Client: My target is an SMI1/KNR4 family protein from Streptomyces. The site spans glutamate-rich helical stretches and neighbouring strands and loops.

The target sequence: MMIGDKEGSPSMDALRRLMPPHEGAGEVVDWPRVERAWGLRFPTDFKEFAAVYGAGSMDSHLSLMVPEISAEGRPYGEMEEETLLAQDEWDDDAVAKPEGVTAGAESLLTWGVSAGADLLCWLAQDENPDLWPVVVRIHSKDEWVLYPCGMAEFLRRLIVDDFDDYPLSLELNSGHASPRFLTHAEQRRIRESGRNPWEGIID

My starting nanobody: EVQLVESGGGLVQAGGSLRLFCAASGFKIKYYKFAWLRQAPGKRREWVALIKKRSSTEYADSVKDRFTISRDNAKNTVSLQMNSLKPEDTAIYFCARSIFGQYDLWGQGTQVTVSS

Computed backbone of the complex, before any changes:
């Protein structure tokens, strides 16, 4: 199957079943305004992810971000910072890049960070963002690895353990059930109530 | 193997200065945010300062303009410069690694005592 299949997002449908969003999850994003500020279009599955889940974490092991803009109308926030970090890492000649990839650092766009500080990015070269593959800076392997799939499919495969070599430094730890997604806002609310948002996830 | 170790605490007179250090081992600090928190006797632990991966900083109002958090990625250390110390700054100071807005690794703490 081609990356960025245009028949909608069957990977997002699978994610919703594997990792049901909690009440109050999801964000309303002004995509035309965000895309104008960032100077690019975002993948369709990512836009659906933002609408269904929003910015937050899977099991305290993987953080997923939504693009922000400053009061001055410029790229801003966690996604902007992690993208700059990934670009710095891409320019570090000591870390191996995927075979046959000639992209410059400006093609990287970070959408997630793992508990092992891996950087989960798109290689944003194609004019059609639905064709962008995932590329991950895997710290335990000290390399960049390219995955010929979109973000939602990458997450589905991660949850069901569908990779030959695990693509993160630390395994996603879901205990006896599918992983739990909590928005950053929900995590904050739970902590302010004096509880651990991830209580009972794994001993 | 993965740990944070604070140092530099001690007794100091009001108006004085101290510099706290947080040494990380088993991982590279450049990929994480770090915070200093403190806990005075009988009180809840409170956030003091945060330094992000690219070195931008945030401070609690009570320490703003007196405390400076910094990082040295090459030496794998985080620091807290504390100036114009007041008796109410007396606390155990903790260095914590932050990821996703959570503190997933803590040091043992270092005591700071400010006498009047």
């Amino acid at each position: 199957m081609m990356i960025g299949d245009k028949e909608g997002s069957p990977s997002m449908d699978a994610l919703r079943r594997l990792m049901p969003p909690h009440e109050g999850a999801g964000e309303v994003v002004d995509w035309p305004r965000v895309e104008r500020a960032w100077g690019l279009r975002f993948p369709t599955d990512f836009k659906e992810f933002a609408a269904v889940y929003g910015a937050g974490s899977m099991d305290s092991h993987l953080s997923l971000m939504v693009p922000e803009i400053s009061a001055e109308g410029r790229p801003y926030g966690e996604m902007e910072e992690e993208t700059l970090l990934a670009q710095d890492e891409w320019d570090d000649d000591a870390v191996a890049k995927p075979e046959g990839v000639t992209a410059g650092a400006e093609s990287l766009l970070t959408w997630g960070v793992s508990a092992g500080a891996d950087l989960l990015c798109w290689l944003a070269q194609d004019e059609n963002p639905d064709l962008w593959p995932v590329v991950v800076r895997i710290h335990s392997k000290d390399e960049w690895v390219l995955y010929p799939c979109g973000m939602a499919e990458f997450l589905r495969r991660l949850i069901v353990d569908d990779f030959d070599d695990y693509p993160l430094s630390l395994e996603l730890n879901s205990g006896h059930a599918s992983p739990r997604f909590l928005t950053h806002a929900e995590q904050r609310r739970i902590r302010e109530s004096g509880r651990n948002p991830w209580e009972g996830i794994i001993d | 193997e993965v740990q944070l170790v604070e140092s530099g605490g001690g007794l100091v007179q009001a108006g004085g200065s101290l510099r706290l250090f947080c040494a990380a081992s088993g991982f590279k600090i450049k990929y994480y945010k770090f915070a200093w928190l403190r806990q005075a006797p009988g009180k809840r632990r409170e956030w003091v300062a945060l330094i992000k991966k690219r070195s931008s900083t945030e401070y609690a109002d009570s320490v703003k303009d007196r405390f400076t958090i910094s990082r040295d990625n090459a030496k794998n250390t985080v620091s807290l410069q504390m100036n114009s110390l007041k008796p109410e700054d007396t606390a155990i100071y903790f260095c914590a690694r932050s990821i996703f807005g959570q503190y997933d690794l803590w040091g043992q703490g270092t005591q700071v005592t400010v006498s009047s």

Consultant: The structures and outcomes I describe are computed, not measured, so real binding may differ. Numbering runs sequentially along each chain rather than by an antibody scheme, and residues are the nanobody's unless I assign them to the target.

Client: Might the variant with Tyr31 to Phe and Lys33 to Arg, in CDR1, bind more poorly?

Consultant: No, it is predicted to bind far better and becomes the running best. Phe31 loses the hydrogen bond to target Glu89 but keeps its packing and adds target Arg137. Position 33 switches its salt bridge from target Glu78 to Glu81, replacing the one from binder Lys52. Either edit could drive the gain.

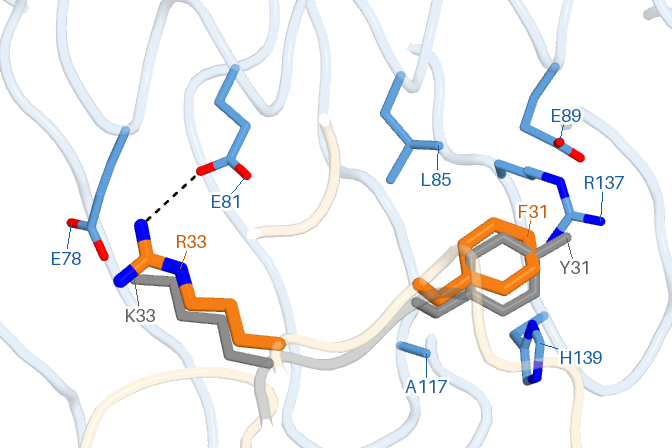
Tyr31 to Phe and Lys33 to Arg near target Glu81 and Glu89, with old side chains gray, new ones orange and target residues blue. Only one of the repeated predictions is pictured each time, with dashes for its possible hydrogen bonds; only those that persist from model to model count as bonds in the text.

Client: Judge Phe31 to Arg, Lys53 to Arg and Phe100 to His together: does binding drop?

Consultant: Yes, predicted binding drops steeply, with no reliable placement of the nanobody. Previously, Lys53 in CDR2 pairs with target Glu82, while Phe100 in CDR3 covers target Ser60 through Ser63 and Val113 through Ala115. Polar replacements for both phenylalanines may spoil the packing.

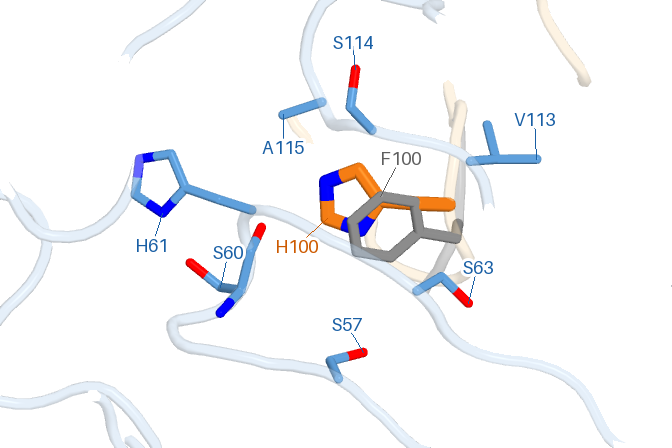
Phe100 to His beside target His61, Val113 and Ala115.

Client: What is the net effect of Lys28 to Arg with Phe31 to Asp?

Consultant: A large predicted loss. Arg28 gains a salt bridge to target Asp142, though close to the target's positive Arg137. Asp31 hydrogen-bonds to target His139 but sheds most of the ring's packing and puts negative charge beside target Glu89, probably the greater cost.

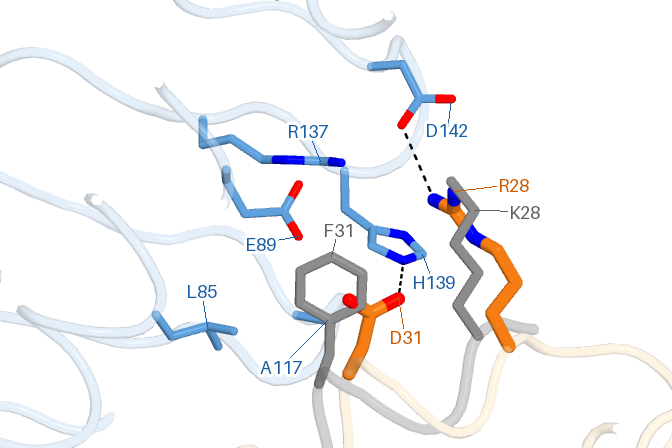
Lys28 to Arg and Phe31 to Asp near target Glu89, His139 and Asp142.

Client: Should I expect poorer binding from Phe31 to Leu with Gln102 to Ile?

Consultant: No, predicted binding is similar, so the running best stands. Leu31 covers much the same surface, suggesting that an aromatic ring is optional there. Ile102 cannot keep glutamine's hydrogen bond to target Arg191 and only grazes it.

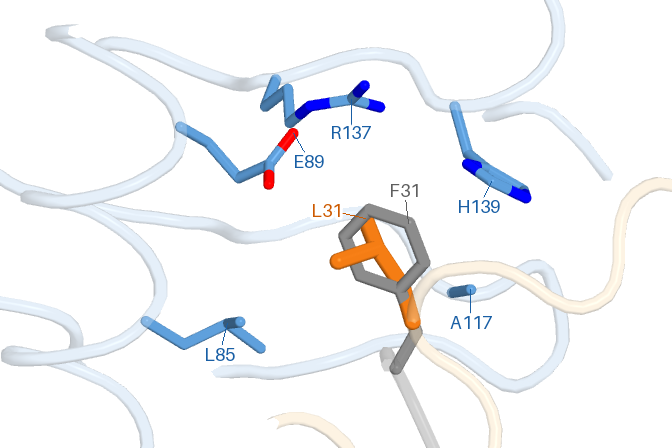
Phe31 to Leu among target Leu85, Glu89 and His139.

Client: Does binding drop with Arg54 to Gly and Ser56 to Arg, in CDR2?

Consultant: No, it climbs in the prediction, and both edits carry forward. Position 54 gives up its salt bridge to target Asp88, which binder Lys30 takes over. Where serine has no lasting contact, Arg56 rests against target Tyr76 and pairs with target Glu80, plausibly a better place for positive charge.

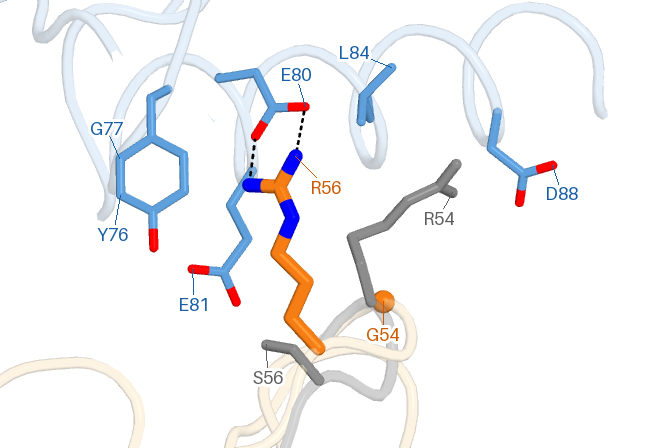
Arg54 to Gly and Ser56 to Arg near target Tyr76, Glu80 and Asp88.

Client: What do Phe31 to Ile, Ile99 to Val and Phe100 to Ser do on balance?

Consultant: A large loss is predicted, with no trustworthy bound structure. All three side chains shrink, including Ile99, which lies against target Val113 and Ala117. Losing the broad Phe100 contact is a likely cause, though not an isolated one.

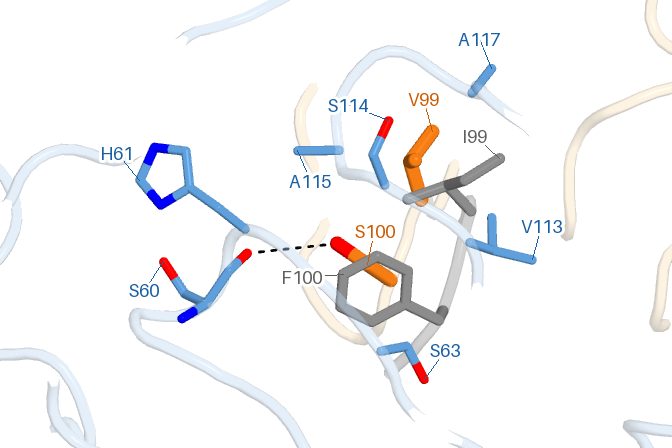
Ile99 to Val and Phe100 to Ser by target His61, Val113 and Ala117.

Client: Might Phe31 to Met with Lys53 to Thr weaken binding?

Consultant: Yes, far poorer binding is expected. Met31 keeps the ring's neighbours and adds target Leu119. Thr53 touches target Leu85 but loses the salt bridge to target Glu82 and the backbone hydrogen bond to target Glu81, which points toward the missing lysine.

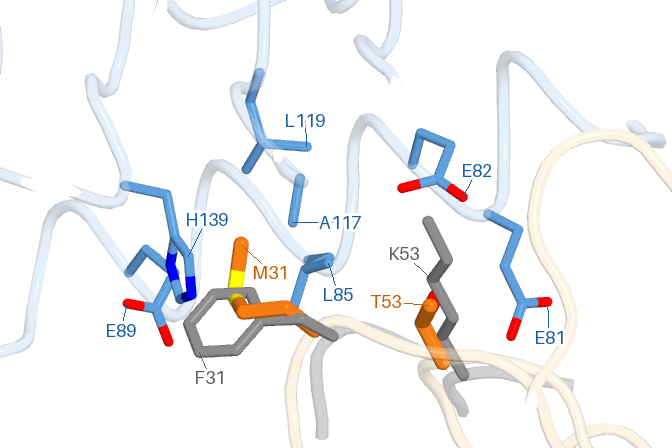
Phe31 to Met and Lys53 to Thr near target Glu81, Glu82 and Leu119.

Client: Judge Phe31 to Leu with Arg33 to Met: does binding fall?

Consultant: Yes, modelled binding falls sharply. Leu31 still packs, but uncharged Met33 loses the salt bridge to target Glu81, and CDR3 slips off target Val113. Since leucine seems tolerated earlier, I suspect the loss of Arg33.

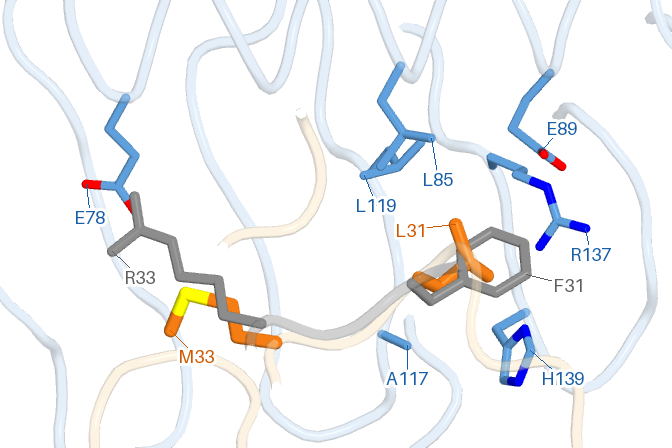
Phe31 to Leu and Arg33 to Met near target Glu78, Leu85 and His139.

Client: What is the net result of Arg56 to Lys with Phe100 to Asp?

Consultant: A loss in predicted binding. Lys56 retains the bridge to target Glu80 but leaves target Tyr76. Asp100 merely brushes target Ser63; a short, charged side chain probably suits this largely uncharged patch poorly.

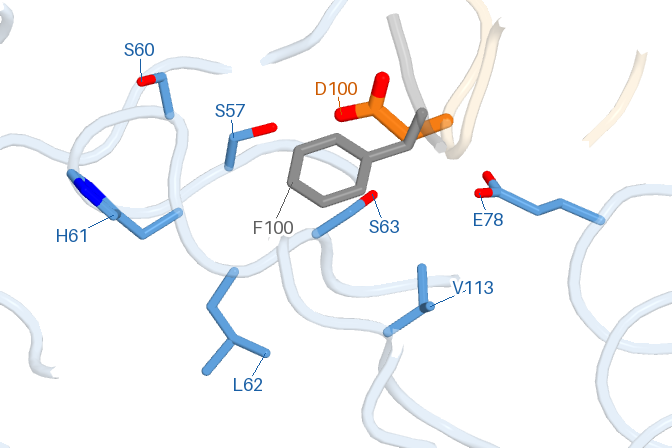
Phe100 to Asp beside target His61, Ser63 and Val113.

Client: Would Lys28 to Arg with Gln102 to Glu bind more poorly?

Consultant: No, better binding is expected, making this the running best. Arg28 again reaches target Asp142 despite the nearby target Arg137, and Glu102 adds a salt bridge to its packing against target Arg191. Either new charge pair may help.

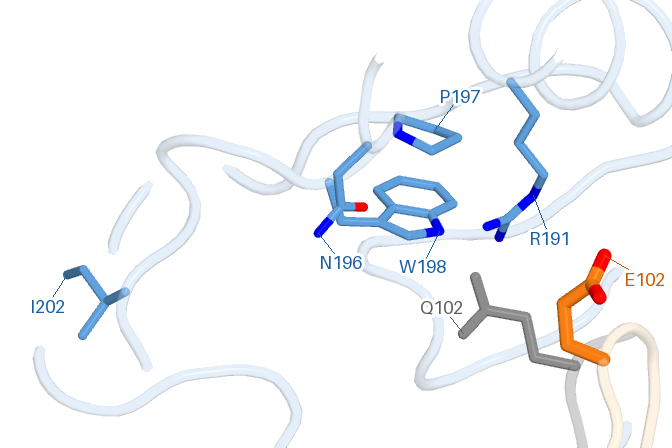
Gln102 to Glu near target Arg191 and Trp198.

Client: Take Phe100 to Leu with Gly101 to His: does binding drop?

Consultant: No, it holds steady in the prediction, and the running best is unchanged. Leu100 keeps the ring's contacts except target Ser60. Unlike glycine, His101 engages the target, hydrogen-bonding to its Glu78 and touching its His184. Gains and losses may cancel.

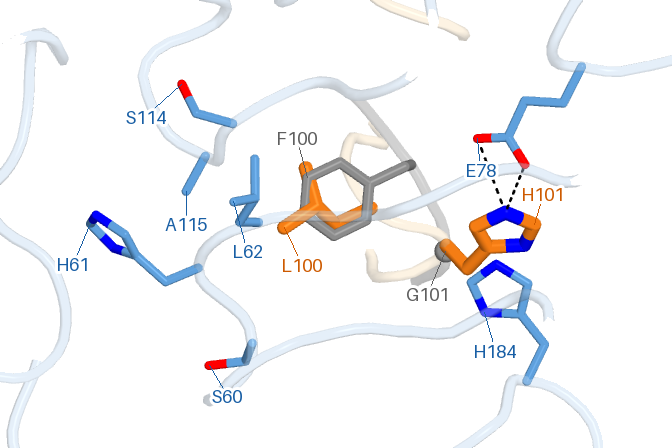
Phe100 to Leu and Gly101 to His near target Ser60, Glu78 and His184.

Client: What is the overall effect of Ser98 to Glu with Ile99 to His?

Consultant: A predicted net loss. His99 trades packing against target Val113 and Ala117 for hydrogen bonds to the target backbone at Ser114 and Ala115. Position 98 makes no stable contact either way, so the contacts leave this loss largely unexplained.

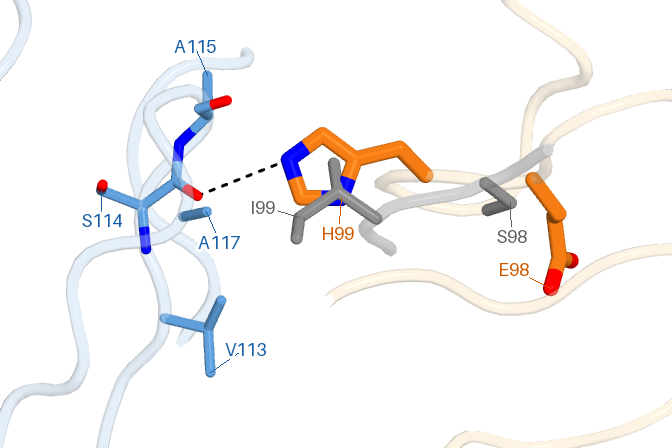
Ser98 to Glu and Ile99 to His by target Ser114 and Ala115.

Client: Might Phe31 to Lys with Arg33 to Ile bind less well?

Consultant: Yes, much poorer binding is predicted, and no dependable complex emerges. The variant puts charge at a hydrophobic packing position and removes the arginine paired with target Glu81; both could hurt.

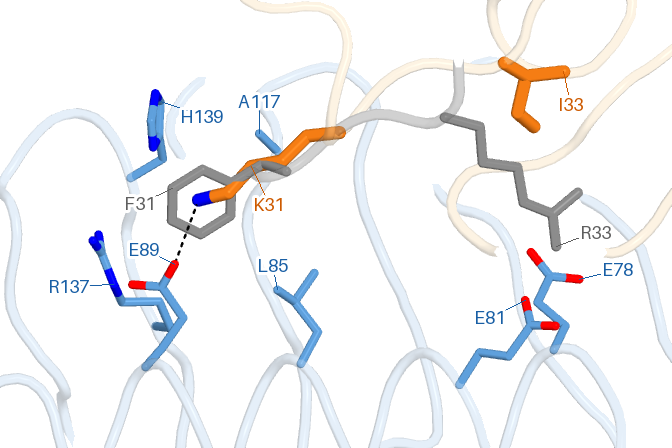
Phe31 to Lys and Arg33 to Ile near target Glu81, Glu89 and Arg137.

Client: Judge Phe31 to Leu, Arg33 to Glu and Arg56 to Met: does binding decline?

Consultant: Yes, computed binding declines greatly. Leu31 still packs, but the salt bridges to target Glu80 and Glu81 vanish, and binder Glu33 sits near target Glu78. This acidic stretch probably repels the added negative charge.

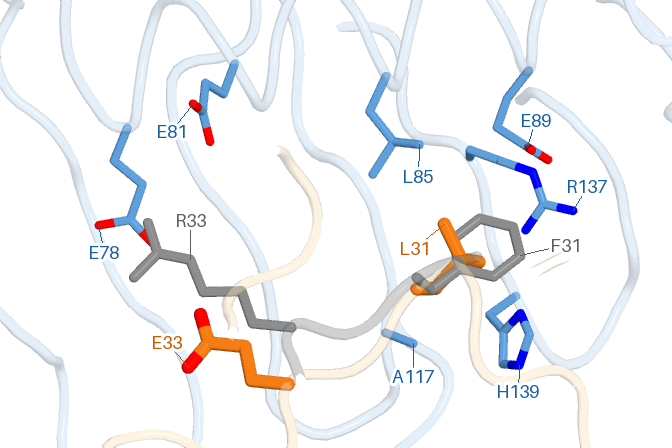
Phe31 to Leu and Arg33 to Glu near target Glu78, Glu81 and Leu85.

Client: What is the net effect of Ile99 to His, Phe100 to Leu and Gly101 to His?

Consultant: A predicted gain, and all three are kept. His99 hydrogen-bonds to the target backbone at Ser114 and Ala115, Leu100 covers a smaller patch than phenylalanine, and His101 hydrogen-bonds to target Glu78 and His184. The latter two edits are neutral as a pair, so His99 appears to tip the balance here. Its earlier setback may reflect Glu98 or its different neighbours.

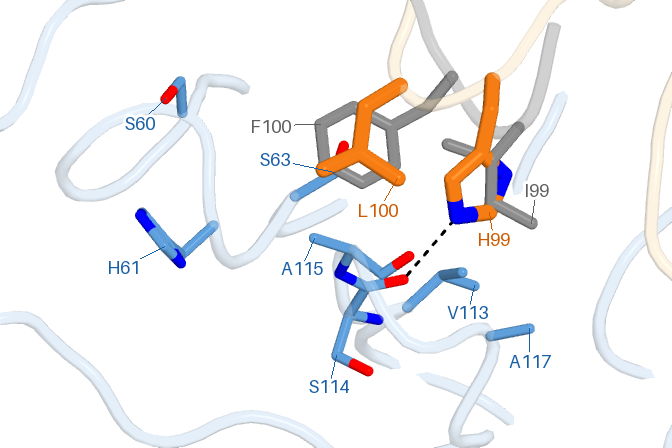
Ile99 to His and Phe100 to Leu by target His61, Ser114 and Ala115.

Client: Which design is best overall?

Consultant: That variant, predicted to bind far better than the start. It carries Arg28, Phe31, Arg33, Gly54, Arg56, His99, Leu100, His101 and Glu102.

Its sequence: EVQLVESGGGLVQAGGSLRLFCAASGFRIKFYRFAWLRQAPGKRREWVALIKKGSRTEYADSVKDRFTISRDNAKNTVSLQMNSLKPEDTAIYFCARSHLHEYDLWGQGTQVTVSS

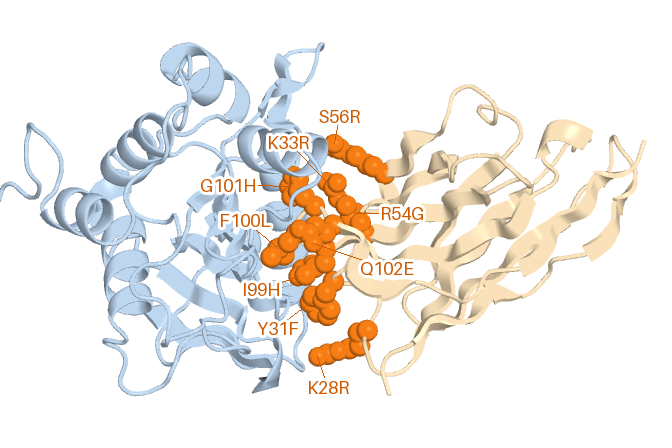
The final complex, with the target pale blue, the binder pale orange and side chains that differ from the start as orange spheres.

Client: So what does this target want from a binder?

Consultant: The predictions favor positive side chains facing its acidic helical surface: Lys30 at target Asp88 and Glu89, Arg33 at target Glu81, Lys53 at target Glu82 and Arg56 at target Glu80. Charge matching extends to Arg28 at target Asp142 and Glu102 at target Arg191. They also favor hydrophobic Phe or Leu at 31 and 100, with hydrogen-bonding histidines on both sides of Leu100.

They disfavor variants that put charge at 31, polar residues at 100 or Glu at 98, or that strip positive charge from 33 or 53. Because the edits come in groups, most of these single-position preferences remain inferences.